A glutamate on a loop of the target sits at the heart of this site, between two short strands and within reach of two antibody loops. The target is PqqD, a peptide chaperone of pyrroloquinoline quinone biosynthesis in Pseudomonadota, and the binder is an antibody Fv. None of these designs has been made or tested; all structures and outcomes are predictions.

Target: MDNESSAPDQPTLHRAFHVNSHYRLQWEEAQQCHVLLYPEGMVRLSATATEILQRCLEPVTLSALVTRLCAAFADAPADVIAQDVEEFVADALQQGWLVDAG

Starting design: VH: QVQLVQSGGGVVQPRRSLRLSCAASGFTFSNLAMHWVRQAPGKGLEWVAVIGHDGSKKYYADSVKGRFTVSRDNSKNTLYLQMNSLRAEDTSVYYCAREFEIIDYNTNTENFLATWGQGTLVTVSS VL: QPVLTQPPSASGSPGQRVTISCSGSSSIFDGSGVNWYQQLPGTAPKLLIYSYSNRPSGVPDRFSGSKSGTSASLAISGLQSEDEAVYYCAAKESSGEYIRVFGGGTKLTVL

Structure prediction before any mutation:
């Protein structure tokens, strides 16, 4: 009897993403906040968006990102952090601020 | 580098026509509204026209409405101003200008004229 | 026919501080704010200040802007001879995102 006929699947591959190189994440003194700067303009970032994007400068998966943010903000409910990060990442991918690492 | 390079100016007689061009580079031209602003000799700046990013919205100053047409060709990254029925009071340096946008995440967008072309002189004289 | 009103001229000596005013109706000042442009002789306008008080990268910090009610101000501290130019305020018309209005300009003379 072969349990190995359904041998454990390979780990589910999580797609990684990172900040699109079209944008530059930087502090903007005139705005008193971080921005994503690009040739057509800038995107002003909240403190929360900045914390997320700073951790996406190198390729990262959604699960790793959520884990890191939960560790950094231990006083906040983990399910709230996860939902906010997932929502932000989905929007940022749609806007082209984040791109798949391929 | 963001750059707007203008052409098409000159001396024309009243009631004739002239077309100005403004070639854009260094940014995604099709994402932004574009403007024309003019300046008569010794006078201040006068806003002339705007065209939305896709060309579907156009607005004009009352002084040029019905005579001037703004247009754009997004495949050539070029903005145009067709000036018909020219009058002596249309004599000006004409500037193209592009918007720079500030997007406040999840809320407001601000726009202002940041980059200007070098200007093109149009002289209307008999 | 929105109007932005500026004094036609201003003057100051090197090292002094000069303030240029820009006033208008509430319909103009309800919008996204007032921008300031510098036009040196024979050149295109250059953005100095946007949204009343924000200074783009590369503009010296001796240029500053402020708002009070339906009035905006451009201040130039540590005045230099190269600041001699015409200064324009500009805004959006409050009912439209596309239409722009310019002030008449203020010719600054450095004595």
């Amino acid at each position: 009897m072969d349990n190995e006929s359904s041998a454990p699947d390979q780990p589910t591959l999580h797609r990684a993403f990172h900040v699109n190189s079209h944008y530059r994440l930087q502090w903007e003194e005139a705005q008193q906040c971080h921005v994503l700067l690009y040739p057509e303009g800038m995107v002003r970032l909240s403190a929360t968006a900045t914390e997320i994007l700073q951790r996406c400068l190198e390729p990262v998966t959604l699960s790793a990102l959520v884990t890191r943010l939960c560790a950094a903000f231990a006083d906040a409910p983990a399910d709230v952090i996860a939902q906010d990060v997932e929502e932000f990442v989905a929007d940022a991918l749609q806007q082209g601020w984040l791109v798949d690492a391929g | 580098q963001v750059q707007l390079v203008q052409s098409g100016g000159g001396v024309v007689q009243p009631r004739r026509s002239l077309r100005l061009s403004c070639a854009a580079s260094g940014f995604t031209f099709s994402n932004l509204a574009m403007h024309w602003v003019r300046q008569a000799p010794g006078k201040g700046l006068e806003w002339v026209a705007v065209i939305g990013h896709d060309g579907s919205k156009k607005y004009y100053a009352d002084s040029v409405k019905g005579r001037f047409t703004v247009s754009r060709d997004n495949s050539k990254n070029t903005l145009y101003l067709q000036m018909n029925s020219l009058r002596a009071e249309d004599t000006s340096v004409y500037y193209c200008a592009r918007e720079f946008e500030i997007i406040d995440y999840n809320t407001n967008t601000e726009n202002f004229l940041a980059t200007w072309g070098q200007g093109t002189l149009v002289t209307v004289s008999s | 026919q929105p109007v932005l009103t500026q004094p036609p001229s201003a003057s100051g000596s090197p090292g002094q501080r000069v303030t240029i005013s820009c006033s208008g109706s509430s319909s103009i000042f309800d919008g996204s704010g007032v921008n300031w442009y510098q036009q040196l002789p024979g050149t295109a306008p250059k953005l100095l200040i946007y949204s009343y008080s924000n200074r783009p990268s590369g503009v010296p910090d001796r240029f500053s802007g402020s708002k009070s009610g339906t009035s905006a101000s451009l201040a130039i501290s540590g005045l230099q001879s190269e600041d001699e130019a015409v200064y324009y305020c500009a805004a959006k018309e409050s009912s439209g995102e596309y239409i722009r209005v310019f002030g008449g300009g203020t010719k600054l003379t450095v004595l």

Binder residues are marked VH or VL and numbered sequentially along each chain; unmarked residues are the target's. Edits carry forward only when they improve on the best design so far.

## Design 1

VH F100M and VH I103Q replace residues resting on E40, G41 and M42, and on V43, respectively. VL N54M alters one that grazes A30 and Q31. What do these edits do to binding?

They are predicted to impair it. No reliable pose emerges, but losing an aromatic ring and making a hydrophobic contact polar may both hurt.

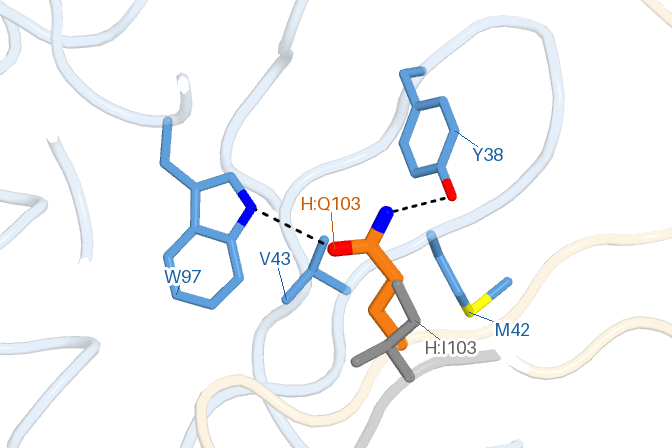
VH I103Q near Y38, M42, V43 and W97, with the old side chain gray, the new one orange and target residues blue. Each close-up shows one of several predicted models, with close polar atoms joined by dashes; the description keeps to bonds found in a majority of the models.

## Design 2

VH G26K changes a residue that grazes P39, VH T28D one that hydrogen-bonds to E40, and VH R98S one that bonds to the P39 backbone. Do they undermine the best design so far?

No, predicted binding keeps pace. None of the new residues holds a steady contact, which suggests that those hydrogen bonds are dispensable.

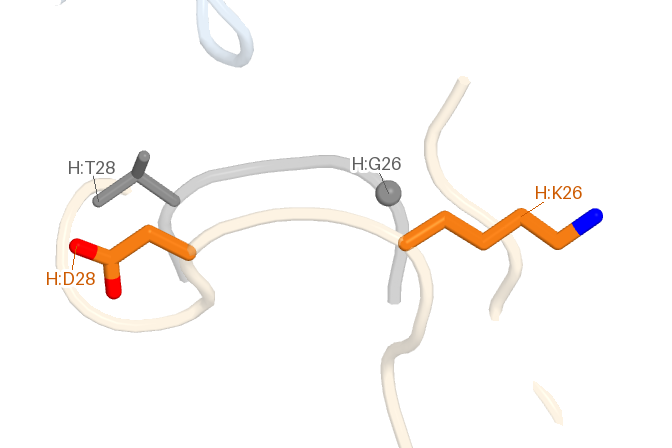
VH T28D and VH G26K, with the old binder overlaid on the new pose and no target residue close enough to draw.

## Design 3

VH R98G removes the bond to P39, VH D104P removes a salt bridge with R44, and VH N106V changes a residue brushing D91. Which binds more tightly, this variant or the best design so far?

The best design so far, by a wide predicted margin. The variant's pose is uncertain. Besides losing the charge, proline may distort CDR-H3 where it pairs with the target's strand.

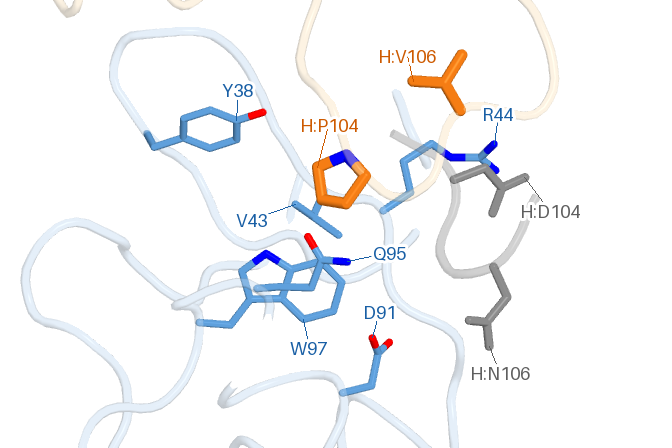
VH N106V and VH D104P overlaid on the earlier pose, near V43, R44, D91 and W97.

## Design 4

VH F27D replaces a ring lying against P39 and E40, and VH N31S a residue just reaching E40. How does binding respond?

It is predicted to weaken. The new contacts are unresolved, but aspartate plausibly gives up packing while bringing a like charge toward E40.

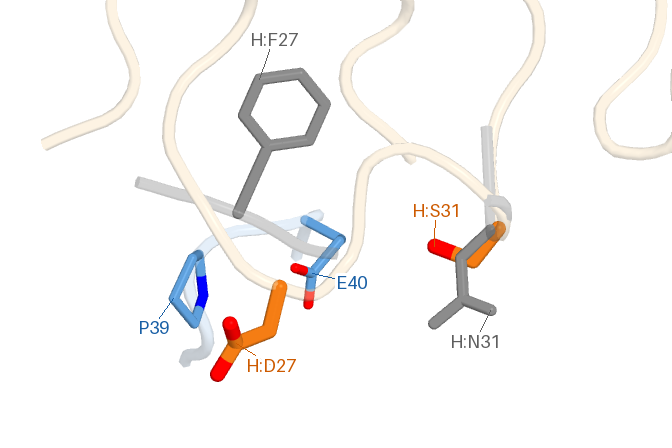
VH F27D and VH N31S overlaid on the earlier pose, beside P39 and E40.

## Design 5

VH R98T, VH F100V and VH D104L alter the bond to P39, the ring over E40 to M42 and the salt bridge with R44. Do they undermine the interface?

Yes, predicted binding falls sharply, with no dependable pose. Valine probably covers less of the target than phenylalanine, and leucine cannot pair with arginine's charge.

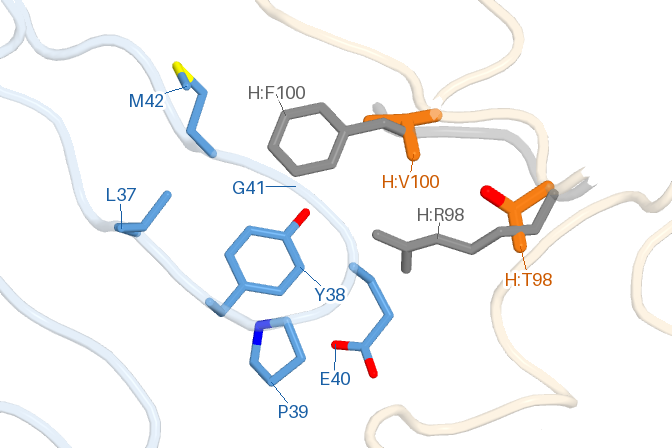
VH F100V and VH R98T overlaid on the earlier pose, with L37 through M42.

## Design 6

VH F27N replaces the ring on P39 and E40. VH Y105Q replaces one that touches F88 and W97 and hydrogen-bonds to D91, its backbone pairing with R44. Is this variant or the best design so far the tighter binder?

The prediction favors the best design so far. The variant cannot be placed with confidence; two polar amides may be poor substitutes for broad aromatic surfaces.

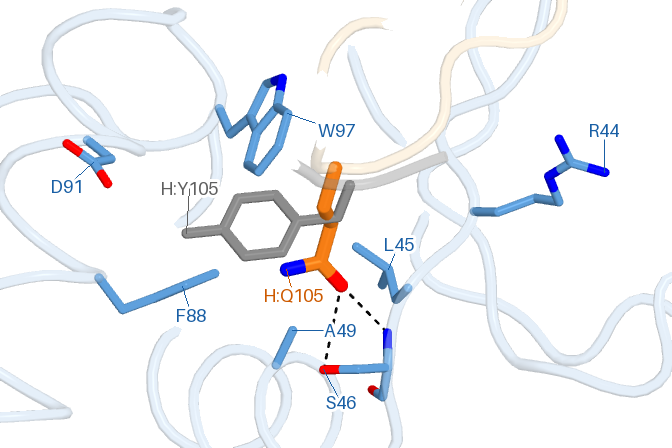
VH Y105Q among R44, F88, D91 and W97.

## Design 7

VH E99N changes a residue skimming E40, VH E101W one whose side chain touches and hydrogen-bonds to Y38, and VH D104Y the partner of R44. What happens to binding?

It is expected to suffer. No clear pose shows why, though the lost salt bridge and added bulk are both candidates.

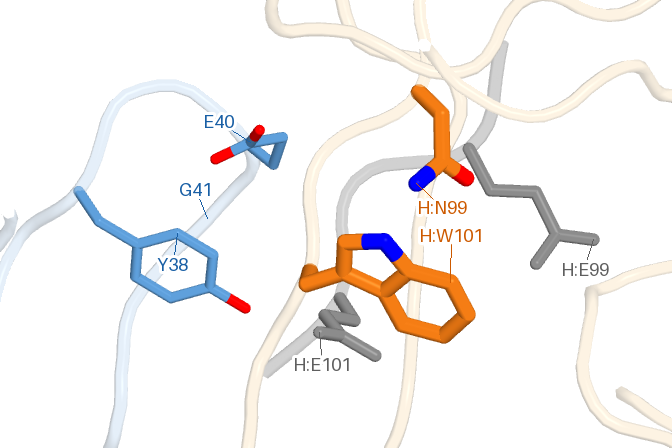
VH E101W and VH E99N beside Y38, E40 and G41.

## Design 8

VH F27Y adds a hydroxyl to the ring on P39 and E40, VH F100G deletes the ring over E40 to M42, and VL R55F changes a residue grazing A30. Does this erode what the best design so far achieves?

Yes, and the predicted loss is large. The pose is unsettled, but glycine probably leaves a gap and loosens CDR-H3.

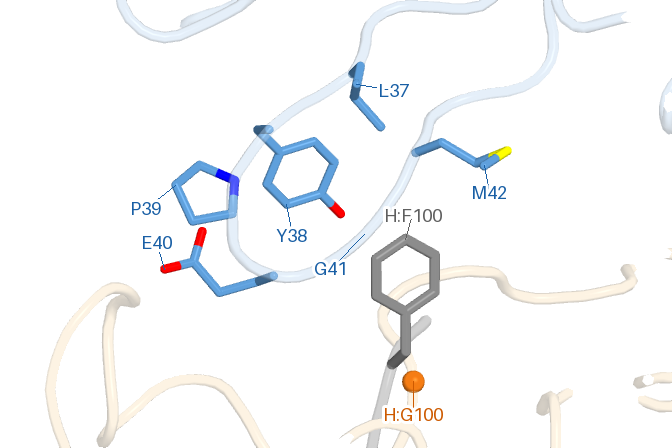
VH F100G overlaid on the earlier pose, with L37 through M42.

## Design 9

VH F100W enlarges the ring over E40 to M42, while VH I102L reshapes a side chain against M42 and R44. Compared with the best design so far, is the variant tighter or weaker?

It is predicted to be far weaker, and has no trustworthy pose. Both edits keep hydrophobic character, so shape seems to matter at one or both positions.

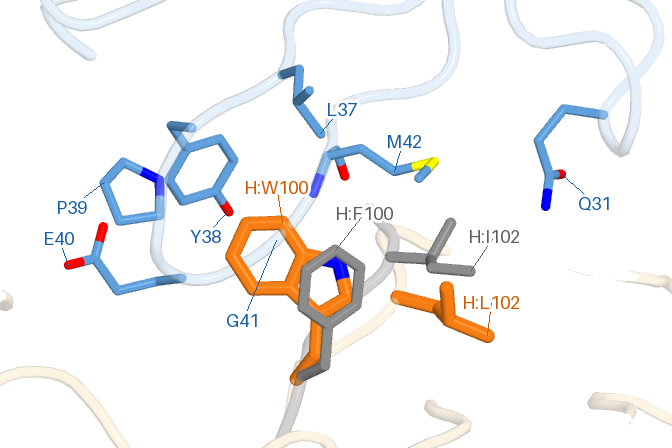
VH F100W and VH I102L overlaid on the earlier pose, near Q31, E40, G41 and M42.

## Design 10

VH F27V shrinks the side chain on P39 and E40, VH N31L alters a faint contact with E40, and VH D104P removes the charge facing R44. What is the effect on binding?

Computed binding declines. With the pose in doubt, reduced packing and the missing salt bridge are only likely explanations.

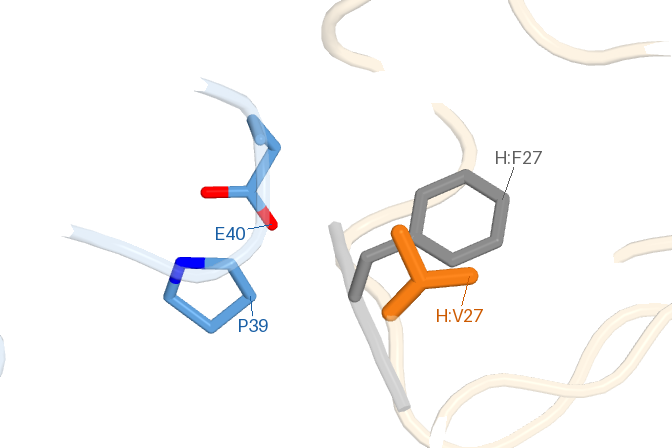
VH F27V overlaid on the earlier pose, beside P39 and E40.

## Design 11

VH T28N changes a hydrogen-bond partner of E40, VH E101K reverses the charge beside Y38, and VH I103V trims the side chain on V43. The latter two positions also make backbone bonds to E40, M42 and R44. Do the edits undermine this arrangement?

No, predicted binding stays about level. The Y38 contacts and the side-chain bond to E40 go, but the backbone bonds survive and VH V103 still meets V43. Backbone pairing appears to count for more here than the exact side chains.

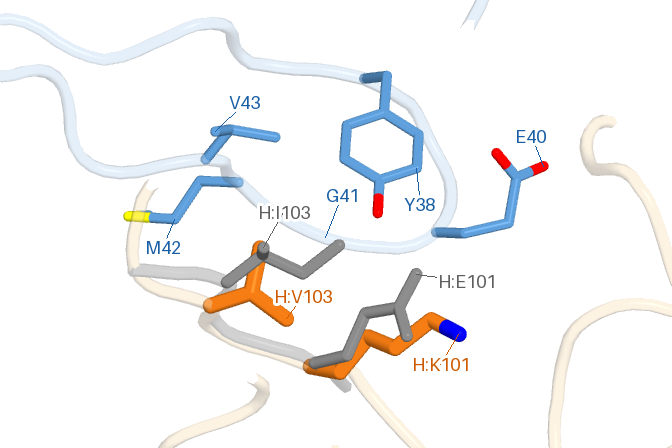
VH E101K and VH I103V with Y38, E40, G41, M42 and V43.

## Design 12

VH F27L swaps the ring on P39 and E40 for a branched chain, and VL R55F changes the residue grazing A30. Which holds the target better, the variant or the best design so far?

The best design so far, still the starting one, is predicted to. The variant lacks a convincing pose. Leucine may fit the loop less well than a flat ring, though the VL edit could contribute.

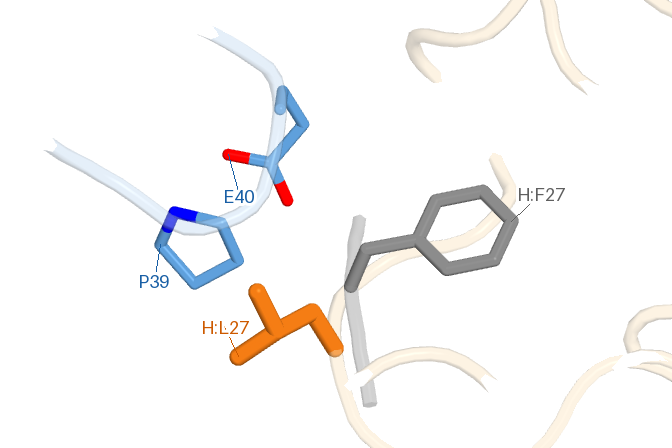
VH F27L overlaid on the earlier pose, next to P39 and E40.

## Design 13

VH L32I alters a residue resting on E40, while VH G52W and VH N108G change positions without a lasting target contact. What does this do to binding?

Predicted binding improves greatly, and all three edits carry forward. VH I32 still meets E40, and the other two make no steady contact. New packing joins VH N31 to E40, VH D104 to R44 and VH Y105 to V43. Meanwhile VH F27 leaves P39, VH Y105 leaves F88, and VH T28 loses its side-chain bond to E40. The loops may settle differently, but no single edit can take the credit.

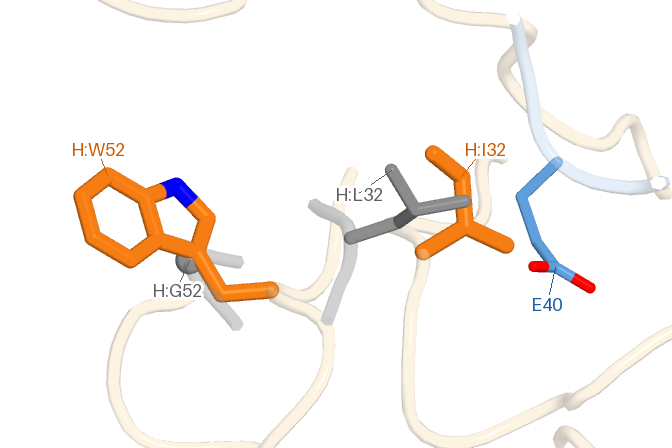
VH L32I and VH G52W, shown with E40.

## Design 14

VH R98S removes the bond to the P39 backbone, and VL N54S shortens a residue now lying against A30. Do they undermine the best design so far?

No, they are predicted to build on it, and both are kept. VH S98 has no steady contact and VL S54 only brushes A30, but VH V2 and VH F27 now press against P39. Removing the long arginine may let these nonpolar residues close in.

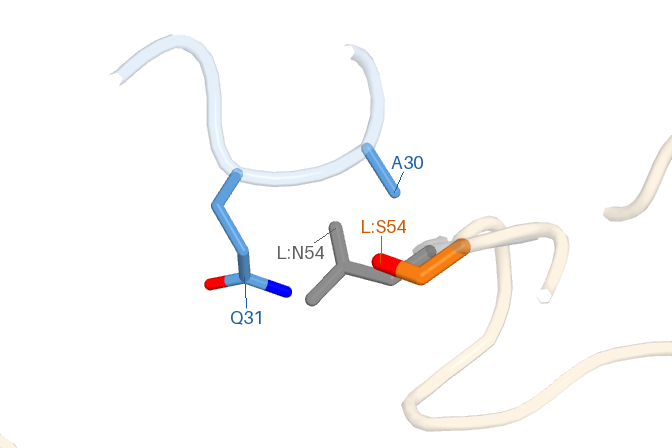
VL N54S beside A30 and Q31.

## Design 15

VH T28V changes a residue whose backbone bonds to E40, VH I32Q one now just skimming E40, and VH Y105F the ring on W97. Which binds more tightly, the variant or the best design so far?

The best design so far is predicted to, by a long way. No reliable pose explains the gap. The tyrosine hydroxyl may matter, or glutamine may unsettle CDR-H1.

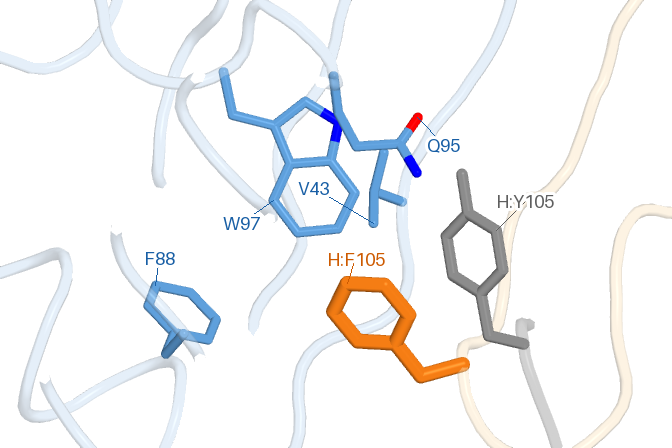
VH Y105F among V43, F88, Q95 and W97.

## Design 16

VH T28L changes the residue whose backbone bonds to E40, while VH N106E and VH N111T alter positions with no steady contact. How does binding fare?

It is predicted to improve, and the edits are kept. VH L28 retains the backbone bond and the other two gain no contact, so the contacts do not explain the improvement.

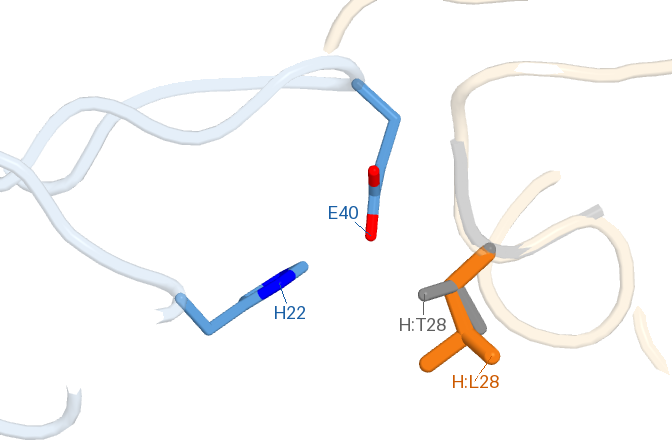
VH T28L with H22 and E40.

## What the target wants

Design 16 is the best overall, with far better predicted binding than the start. It carries VH T28L, VH L32I, VH G52W, VH R98S, VH N106E, VH N108G, VH N111T and VL N54S.

Final design: VH: QVQLVQSGGGVVQPRRSLRLSCAASGFLFSNIAMHWVRQAPGKGLEWVAVIWHDGSKKYYADSVKGRFTVSRDNSKNTLYLQMNSLRAEDTSVYYCASEFEIIDYETGTETFLATWGQGTLVTVSS VL: QPVLTQPPSASGSPGQRVTISCSGSSSIFDGSGVNWYQQLPGTAPKLLIYSYSSRPSGVPDRFSGSKSGTSASLAISGLQSEDEAVYYCAAKESSGEYIRVFGGGTKLTVL

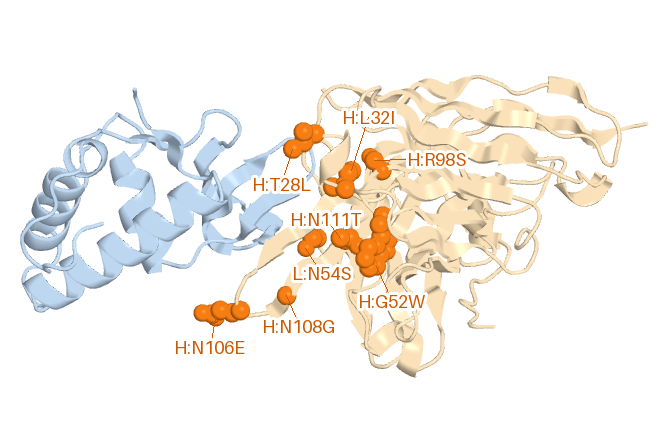
The final complex, with the target pale blue, the binder pale orange and side chains that differ from the start as orange spheres.

The predictions favor a CDR-H3 that pairs with the target's backbone at E40, M42 and R44 through VH E101 and VH I103, whose side chains allow some variation. Around them, they favor phenylalanine at VH 100 over E40 to M42, isoleucine at VH 102 against M42 and R44, an acidic VH 104 facing R44, and tyrosine at VH 105 on V43 and W97. VL Y50 adds a hydrogen bond to Q31.

At the target's loop, the favored arrangement puts VH V2 and VH F27 on P39, with VH N31, VH I32 and the backbone of VH 28 engaging E40. A small serine serves at VH 98, and positions without direct contact are worth exploring, since two of the improved designs include such edits.

The predictions argue against replacing VH F27, VH F100, VH D104 or VH Y105, even with similar residues. Every design that does so fares worse, although each has other edits too, so the cost of any one replacement remains an inference.